Designing a minibinder against a Flavobacterium DUF4249 protein

The site on this Flavobacterium DUF4249 family protein is built mostly from beta strands, with aliphatic and aromatic side chains lying among charged ones. A helical binder has to cover the greasy surface without stranding polar groups away from water. Nothing here was assayed: all structures and effects on binding are computed.

Target: MSRFFWVIALFFVLVSCEDQVQFSDPSFQGLKDNVIWRATLIVAVQYPDGSLVMDAYKKNEILTLKTKSTKPQVYSLGVDLINRATFAQEIYAEKTAFSTGTNNGNGQIEITEYDAVNSTITGTFKFNAKNESKDPLASPNVNFQQGVFYQVPLTIIAK

Starting 64-residue binder: SYDEAYKEALEFIKELYDEYYELAKAKGHEEAIQLLEAEKKNIGNENPVPILIKLRQVKEVLEQ

This is the structural model for those sequences.
Amino acid sequence: MSRFFWVIALFFVLVSCEDQVQFSDPSFQGLKDNVIWRATLIVAVQYPDGSLVMDAYKKNEILTLKTKSTKPQVYSLGVDLINRATFAQEIYAEKTAFSTGTNNGNGQIEITEYDAVNSTITGTFKFNAKNESKDPLASPNVNFQQGVFYQVPLTIIAK
Amino acid sequence: SYDEAYKEALEFIKELYDEYYELAKAKGHEEAIQLLEAEKKNIGNENPVPILIKLRQVKEVLEQ
């Protein structure tokens, strides 16, 4: 009698695992100067002081989002160096970087969900950042709109 | 595909490692050199997250 139910339960577990892996992949994307920009690799770390640093990679481009904490709230950009957005091309002949900072750029990072059980973070972002490169031919600004990060795994560094 | 994007990320990690190593050597930055030498065996690991965390640490040390 119980063998039949055990076999059915095992079958459902196998199907559920496959679907969850395919369906729930984390994502990080937005519109960079009105063109879709989608990260291929995301690394999010919570440091002992509670701050978040999230690095999103697409080829040699790195978008970094920093917030004072992981609490679900809006974090303003362009008012300090604590909450910050940086877009950079690292490596190769010339390095370019765009950052928000004190009286520099504007926008926000919004954390909409911090899942402490699964250690994931979800939210949105949008910003304008000023070019910090000394290359006079580089664009003066970068814009990101409709930025989203969804169920990004969070590495927690304990004290 | 995800696997191809992951392989491209691993190639980027190796280039980033080499760039930080050259910068650390040019600055004579002993702490950064030691951090990088400890991580050399981990380049190309299937999970890139630990080395990316360490490379961020190296970047911050070099910028301090």
């Amino acid at each position: 009698m119980s063998r039949f139910f055990w076999v059915i339960a095992l079958f459902f577990v196998l199907v559920s695992c496959e679907d969850q892996v395919q369906f729930s992949d984390p994502s990080f994307q937005g519109l960079k100067d009105n063109v879709i920009w989608r990260a291929t690799l995301i690394v999010a770390v919570q440091y002992p002081d509670g701050s978040l640093v999230m690095d999103a990679y697409k080829k040699n481009e790195i978008l970094t989002l920093k917030t004072k904490s992981t609490k679900p709230q809006v974090y303003s950009l362009g008012v300090d160096l604590i909450n910050r957005a940086t877009f950079a091309q690292e490596i190769y002949a010339e390095k370019t970087a765009f950052s928000t900072g004190t009286n520099n750029g504007n926008g926000q990072i919004e954390i909409t969900e911090y899942d402490a059980v699964n250690s994931t973070i979800t939210g949105t972002f949008k910003f304008n950042a000023k070019n910090e490169s000394k290359d006079p031919l580089a664009s003066p600004n970068v814009n990101f709109q409709q930025g989203v990060f969804y169920q990004v795994p969070l590495t927690i560094i304990a004290k | 595909s995800y696997d191809e994007a992951y392989k491209e990320a691993l190639e980027f990690i190796k280039e980033l490692y080499d760039e930080y190593y050259e910068l650390a050597k040019a600055k004579g930055h002993e702490e950064a050199i030691q951090l990088l030498e400890a991580e050399k065996k981990n380049i190309g690991n299937e999970n890139p997250v630990p080395i990316l965390i360490k490379l961020r640490q190296v970047k911050e040390v070099l910028e301090q």

Each trial modifies the best design so far and is compared with it. Substituted residues belong to the binder, and the partners they contact belong to the target.

Trial 1 is A9V/E22A, in helix 1. Ala9 only grazes target Leu41, and Glu22 has no lasting partner. The predicted verdict is greatly improved binding, and both substitutions are kept. The pose shifts: Val9 meets Thr40, Leu41 and Tyr57, and binder Phe12 reaches target Glu90. Valine plausibly fills space that alanine leaves empty, though E22A may contribute.

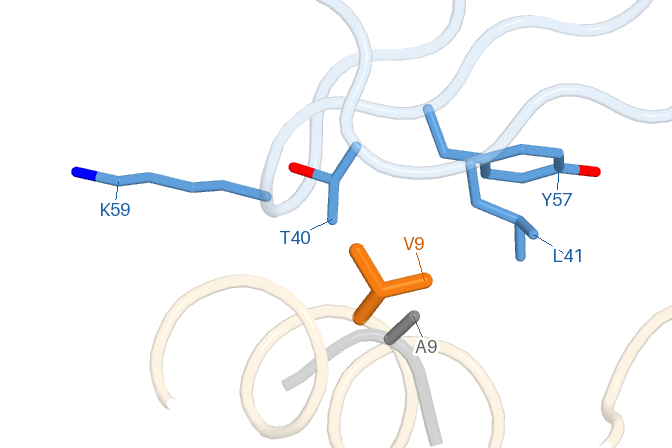
A9V, with the old side chain gray, the new one orange, and target Thr40, Leu41, Tyr57 and Lys59 blue. Dashes in these pictures mark polar contacts in a single prediction; a bond that most other predictions lack is treated as absent in the text.

Trial 2 is E8V/R56E. Glu8, in helix 1, rests against target Lys59. Arg56, in helix 3, touches Val53, salt-bridges Asp55 and hydrogen-bonds to Thr64, close to Lys66. The complex is predicted to form far less readily. No reliable pose emerges, but a carboxylate facing Asp55 could turn attraction into repulsion.

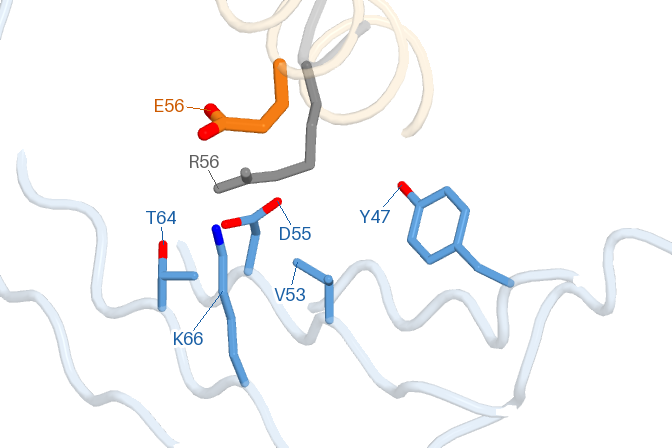
R56E, overlaid on the earlier pose, with target Val53, Asp55, Thr64 and Lys66.

In trial 3, E15Y/L16N replaces helix 1 residues that lie against Ile91 and Glu90, respectively. The variant is expected to lose much affinity. Both new side chains merely brush Lys95, and binder Val9 loses Thr40 and Tyr57, suggesting a loosened helix.

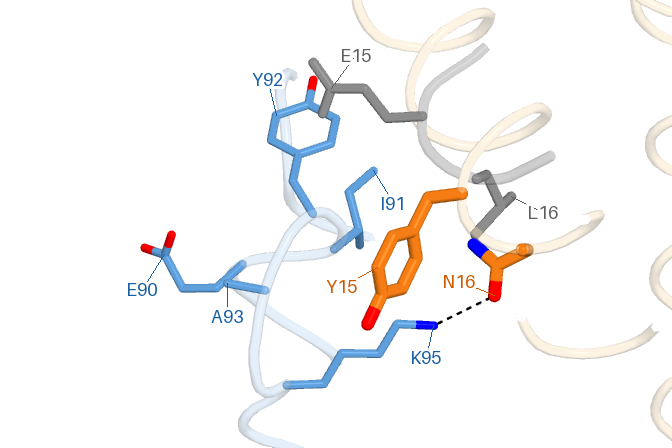
E15Y/L16N with target Glu90, Ile91, Ala93 and Lys95.

Trial 4 is F12K/P48N. Phe12 nestles among target Tyr57, Lys59, Asn60, Ile62, Glu90 and Ile91, while Pro48, in helix 3, touches Leu41. Modelled binding is much weaker, with no dependable pose. Putting a charge where the ring sat is a likely cost.

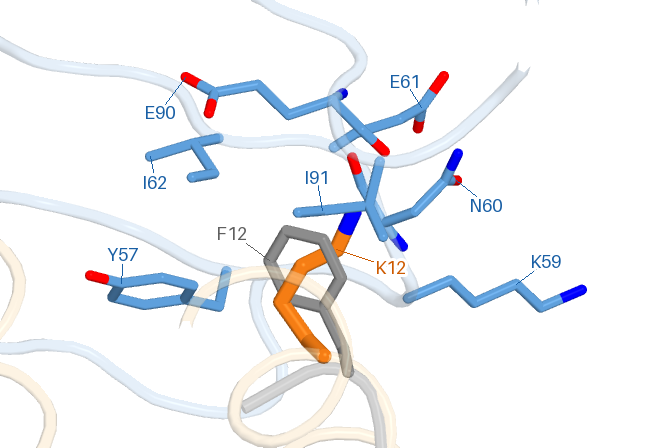
F12K, overlaid on the earlier pose, with target Tyr57, Asn60, Ile62 and Glu90.

Trial 5, H29S/P48F, changes a loop histidine with no steady partner and the proline on Leu41. This binder is predicted to grip worse. Phe48 still touches Leu41, but binder Val9 loses Thr40 and Tyr57, and Phe12 loses Glu90. The larger ring may lever helix 1 away.

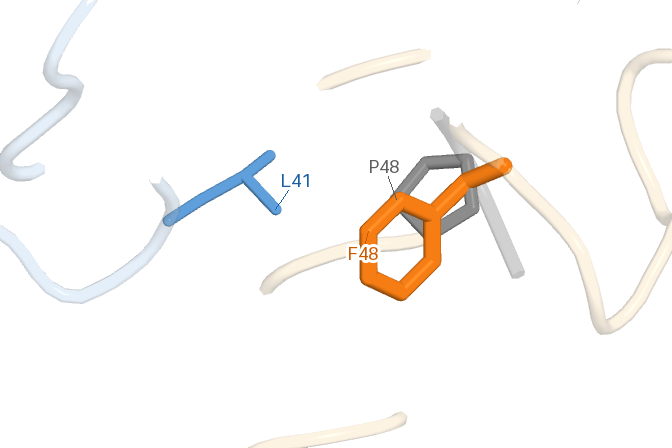
P48F with target Leu41.

Trial 6, V9W/F12Q, replaces two helix 1 residues that share target Tyr57. The computed verdict is sharply reduced binding. Trp9 and Gln12 hydrogen-bond to the target backbone at Thr40 and Lys59, respectively, but position 9 loses Tyr57 and position 12 loses Asn60, Ile62, Glu90 and Ile91. The new bonds apparently cannot repay the lost packing.

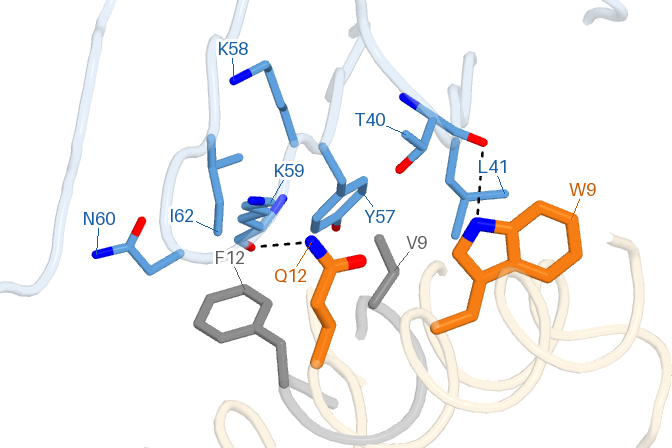
V9W/F12Q with target Thr40, Leu41, Tyr57 and Lys59.

Trial 7 is I13A/E60H. Ile13, in helix 1, makes no persistent target contact, and Glu60, in helix 3, skims Lys66. The complex is predicted to form more readily, and both substitutions carry forward. His60 lies against Tyr47, while binder Tyr6, Arg56 and Gln57 gain Leu41, Val45 and Ile157, respectively, although some packing elsewhere is lost. Histidine may suit the tyrosine ring, and Ala13 may help the helices settle.

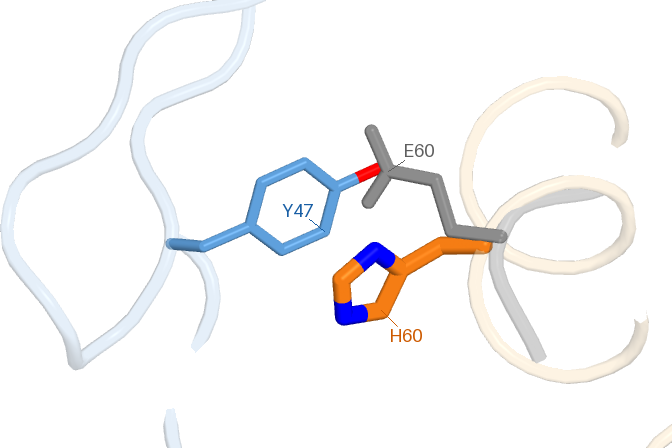
E60H beside target Tyr47, with the old binder overlaid on the new pose.

Trial 8, R56M/H60Y, replaces the arginine paired with Asp55 and the histidine on Tyr47. The variant is expected to lose a great deal of affinity, and its placement is uncertain. Methionine offers Asp55 no polar partner, which may be part of the cost.

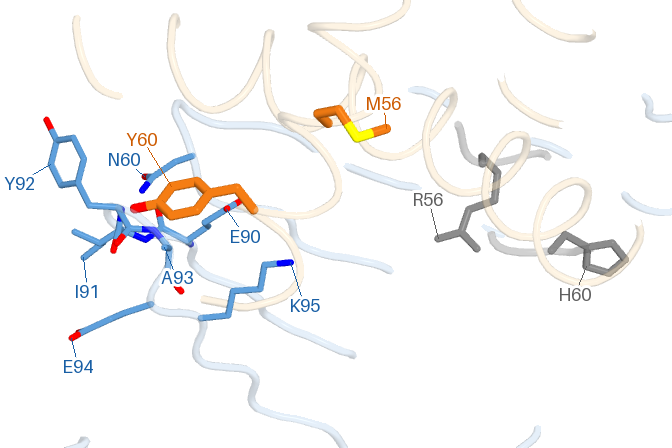
R56M/H60Y, overlaid on the earlier pose, with target Asn60, Glu90, Ile91 and Lys95 drawn.

Trial 9, V9Y/P48Y, changes two residues resting on Leu41. Predicted binding is far weaker. The binder adopts a different pose, where Tyr9 keeps only Thr40 and Tyr48 has no stable partner. The space around Leu41 seems too tight for these rings.

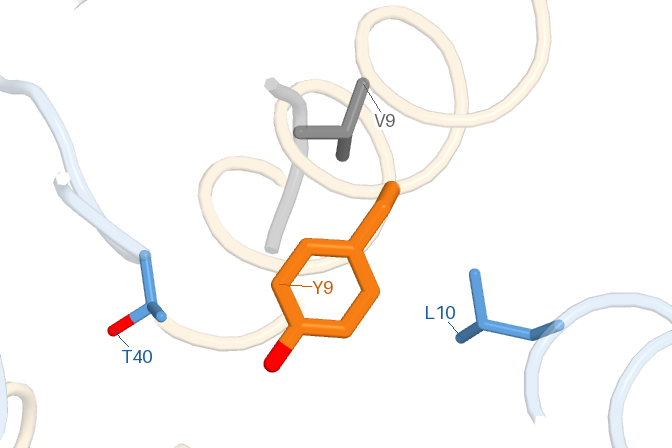
V9Y with target Leu10 and Thr40, the old binder overlaid on the new pose.

Trial 10 is F12Y/H60E. Phe12 now touches target Tyr57, Asn60, Ile62 and Glu90, and binder His60 touches Tyr47. The modelled grip is much worse, without a trustworthy pose. Burying a hydroxyl, giving up the histidine contact, or both could be responsible.

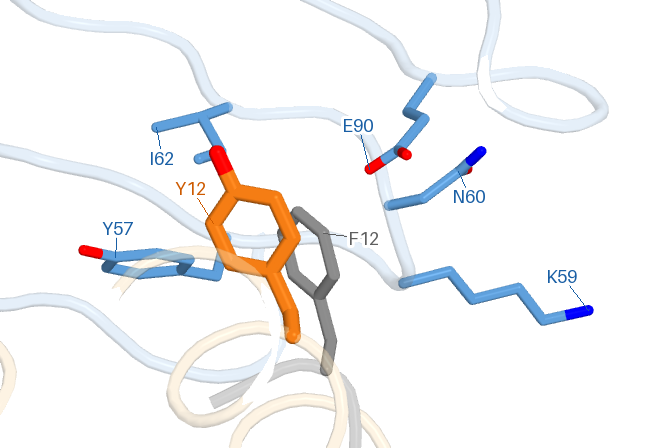
F12Y with target Tyr57, Asn60, Ile62 and Glu90.

Trial 11 is I53L/R56N, in helix 3. Ile53 touches Val43 and Thr155. Arg56 lies over Val45 and Val53 and pairs with Asp55, but sits near the like-charged Lys66. The predicted verdict is improved binding, making this the best design so far. Leu53 keeps only Val43. Asn56 retains the valine packing and hydrogen-bonds to Tyr47, Asp55 and the Val53 backbone. Binder Lys59 takes over the Asp55 salt bridge, and Gln57 gains a backbone hydrogen bond with target Tyr47. A short, neutral amide probably satisfies this polar patch without repelling Lys66, though the leucine's share cannot be separated.

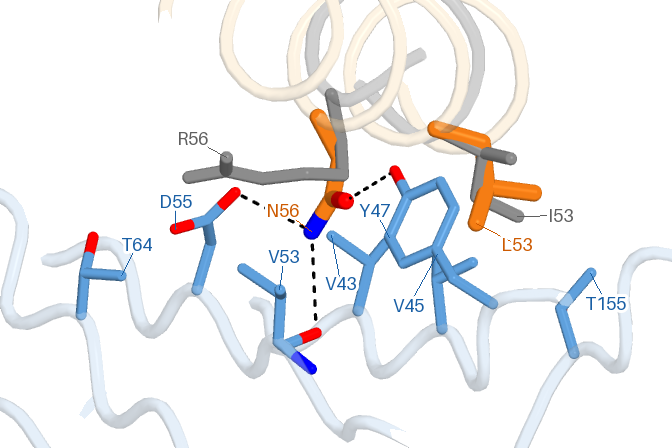
I53L/R56N with target Val43, Val45, Tyr47, Val53 and Asp55.

Trial 12, F12P/L55M, replaces the ring lying against Tyr57 and Ile62 and a helix 3 leucine that just reaches Tyr57. The complex is expected to form much less readily, and no clear pose appears. Proline likely distorts helix 1 besides removing the aromatic packing.

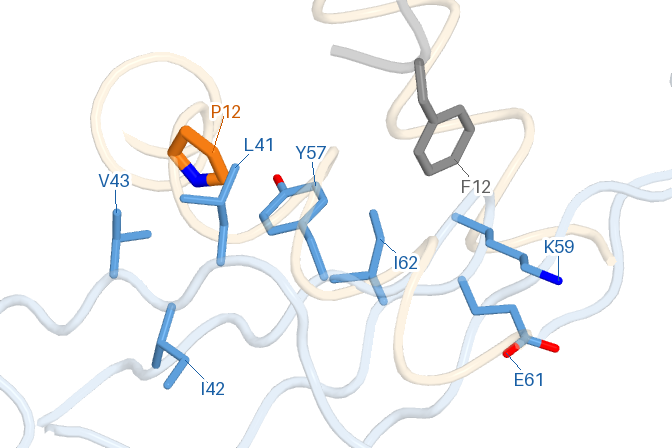
F12P, overlaid on the earlier pose, with target Leu41, Tyr57 and Ile62.

Trial 13 is A13L/Q57I. Ala13 has no regular target contact, while Gln57 touches Ile157 and has its backbone bond with Tyr47. The variant is predicted to lose substantial affinity. Ile57 keeps Ile157 but not that bond, the pose shifts, and binder Tyr6 and Val9 lose Leu41 and Thr40, respectively. Leu13 finds no target partner, so any effect it has is presumably indirect.

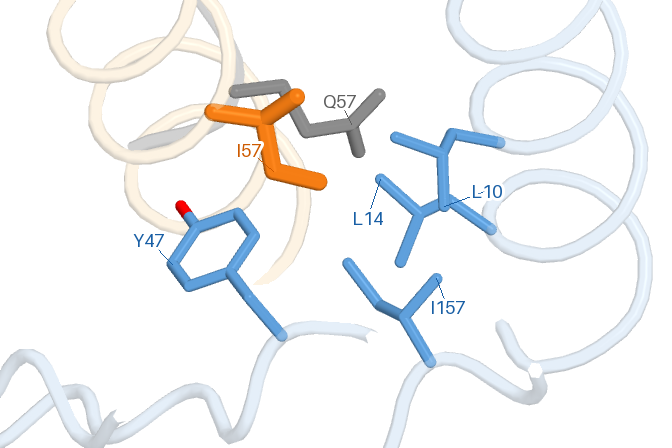
Q57I with target Tyr47 and Ile157, the old binder overlaid on the new pose.

Trial 14, A13L/P48A, enlarges the same alanine and replaces the proline on Leu41. Computed binding is much weaker, with no settled pose. The contacts cannot say whether crowding within the binder or loss of the proline matters more.

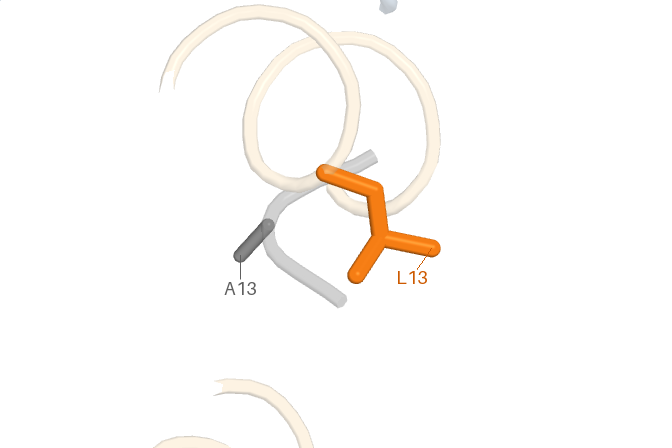
A13L, overlaid on the earlier pose, with no target residue near enough to draw.

Trial 15 is L52V/Q57F. Leu52, in helix 3, spans target Leu41, Val43 and Tyr57, and binder Gln57 adjoins Tyr47 and Ile157. This binder is predicted to grip far worse and cannot be placed reliably. Valine may be too short to span that hydrophobic patch, and phenylalanine too bulky for its position.

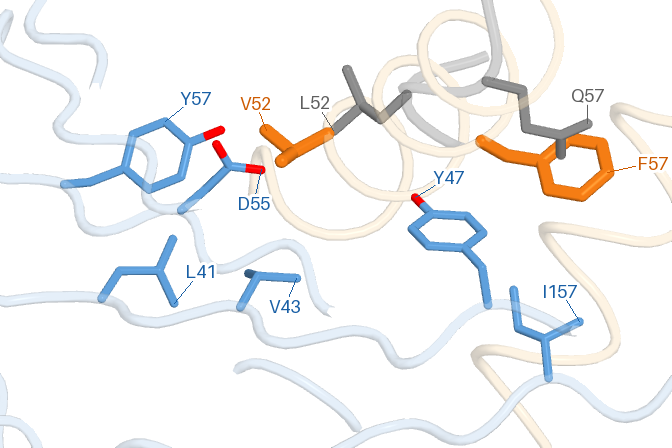
L52V/Q57F with target Leu41, Val43, Tyr47, Tyr57 and Ile157.

Trial 16, F12Y/Q57L, adds a hydroxyl to the ring against Ile62 and replaces the glutamine on Ile157. The computed verdict is greatly reduced binding, with the pose unresolved. A second loss involving Tyr12 casts suspicion on the hydroxyl, though neither trial isolates it.

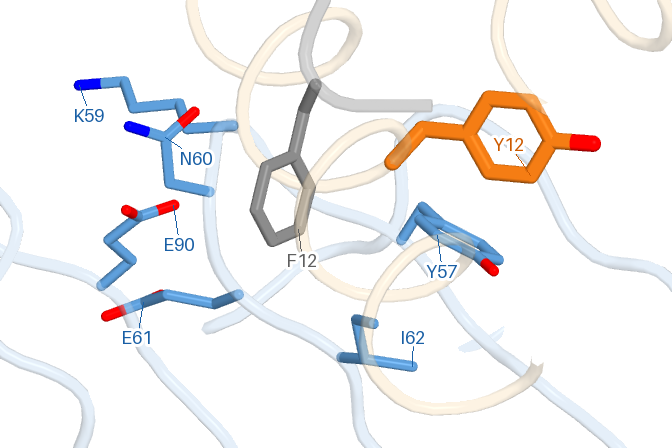
F12Y, overlaid on the earlier pose, with target Tyr57, Asn60, Ile62 and Glu90.

Trial 17 is N56K/H60E. Both original residues engage Tyr47, and Asn56 also bonds to Asp55 and the Val53 backbone. The complex is predicted to form far less readily, with no convincing pose. Lysine probably cannot reproduce the amide's bonds and returns positive charge near Lys66, while glutamate may forfeit the packing against Tyr47.

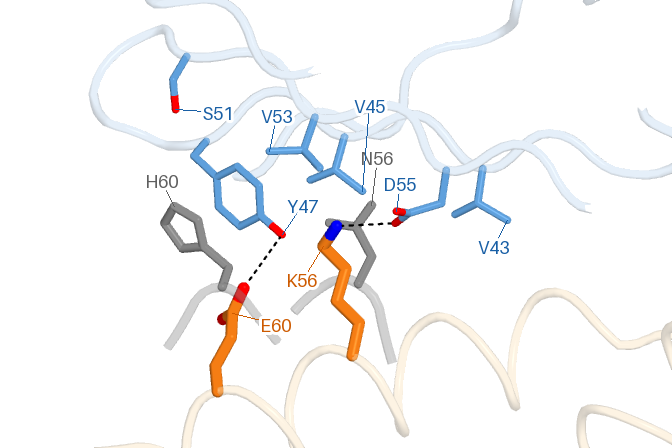
N56K/H60E with target Val45, Tyr47, Val53 and Asp55.

The best design overall comes from trial 11 and carries A9V/I13A/E22A/I53L/R56N/E60H. It is predicted to bind far better than the starting design, through a confidently modelled interface.

Final sequence: SYDEAYKEVLEFAKELYDEYYALAKAKGHEEAIQLLEAEKKNIGNENPVPILLKLNQVKHVLEQ

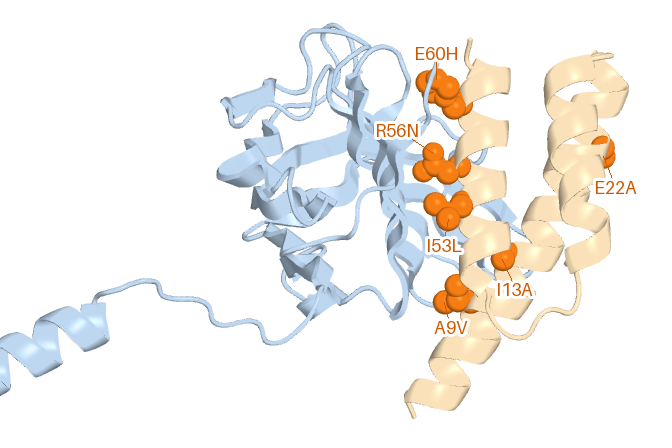
The final complex, with the target pale blue, the binder pale orange and the substituted side chains as orange spheres.

Because substitutions came in pairs, preferences at single positions remain inferences. The predictions favor closely fitted hydrophobic side chains around target Leu41, Val43, Tyr57 and Ile62: the binder's compact Val9 and Pro48, aromatic Phe12, and leucines at 52 and 53. Further along helix 3 they favor polar residues, with Asn56, Gln57 and His60 gathered around target Tyr47, and binder Lys59 and Glu63 pairing with target Asp55 and Lys66. Position 13 seems best kept small.

On the binder, the predictions argue against aromatic rings at 9 or 48, polar residues or proline at 12, a shorter side chain at 52, hydrophobic replacements at 57 and glutamate at 60. At 56, they favor a short, neutral hydrogen-bonding side chain over a charged or greasy one.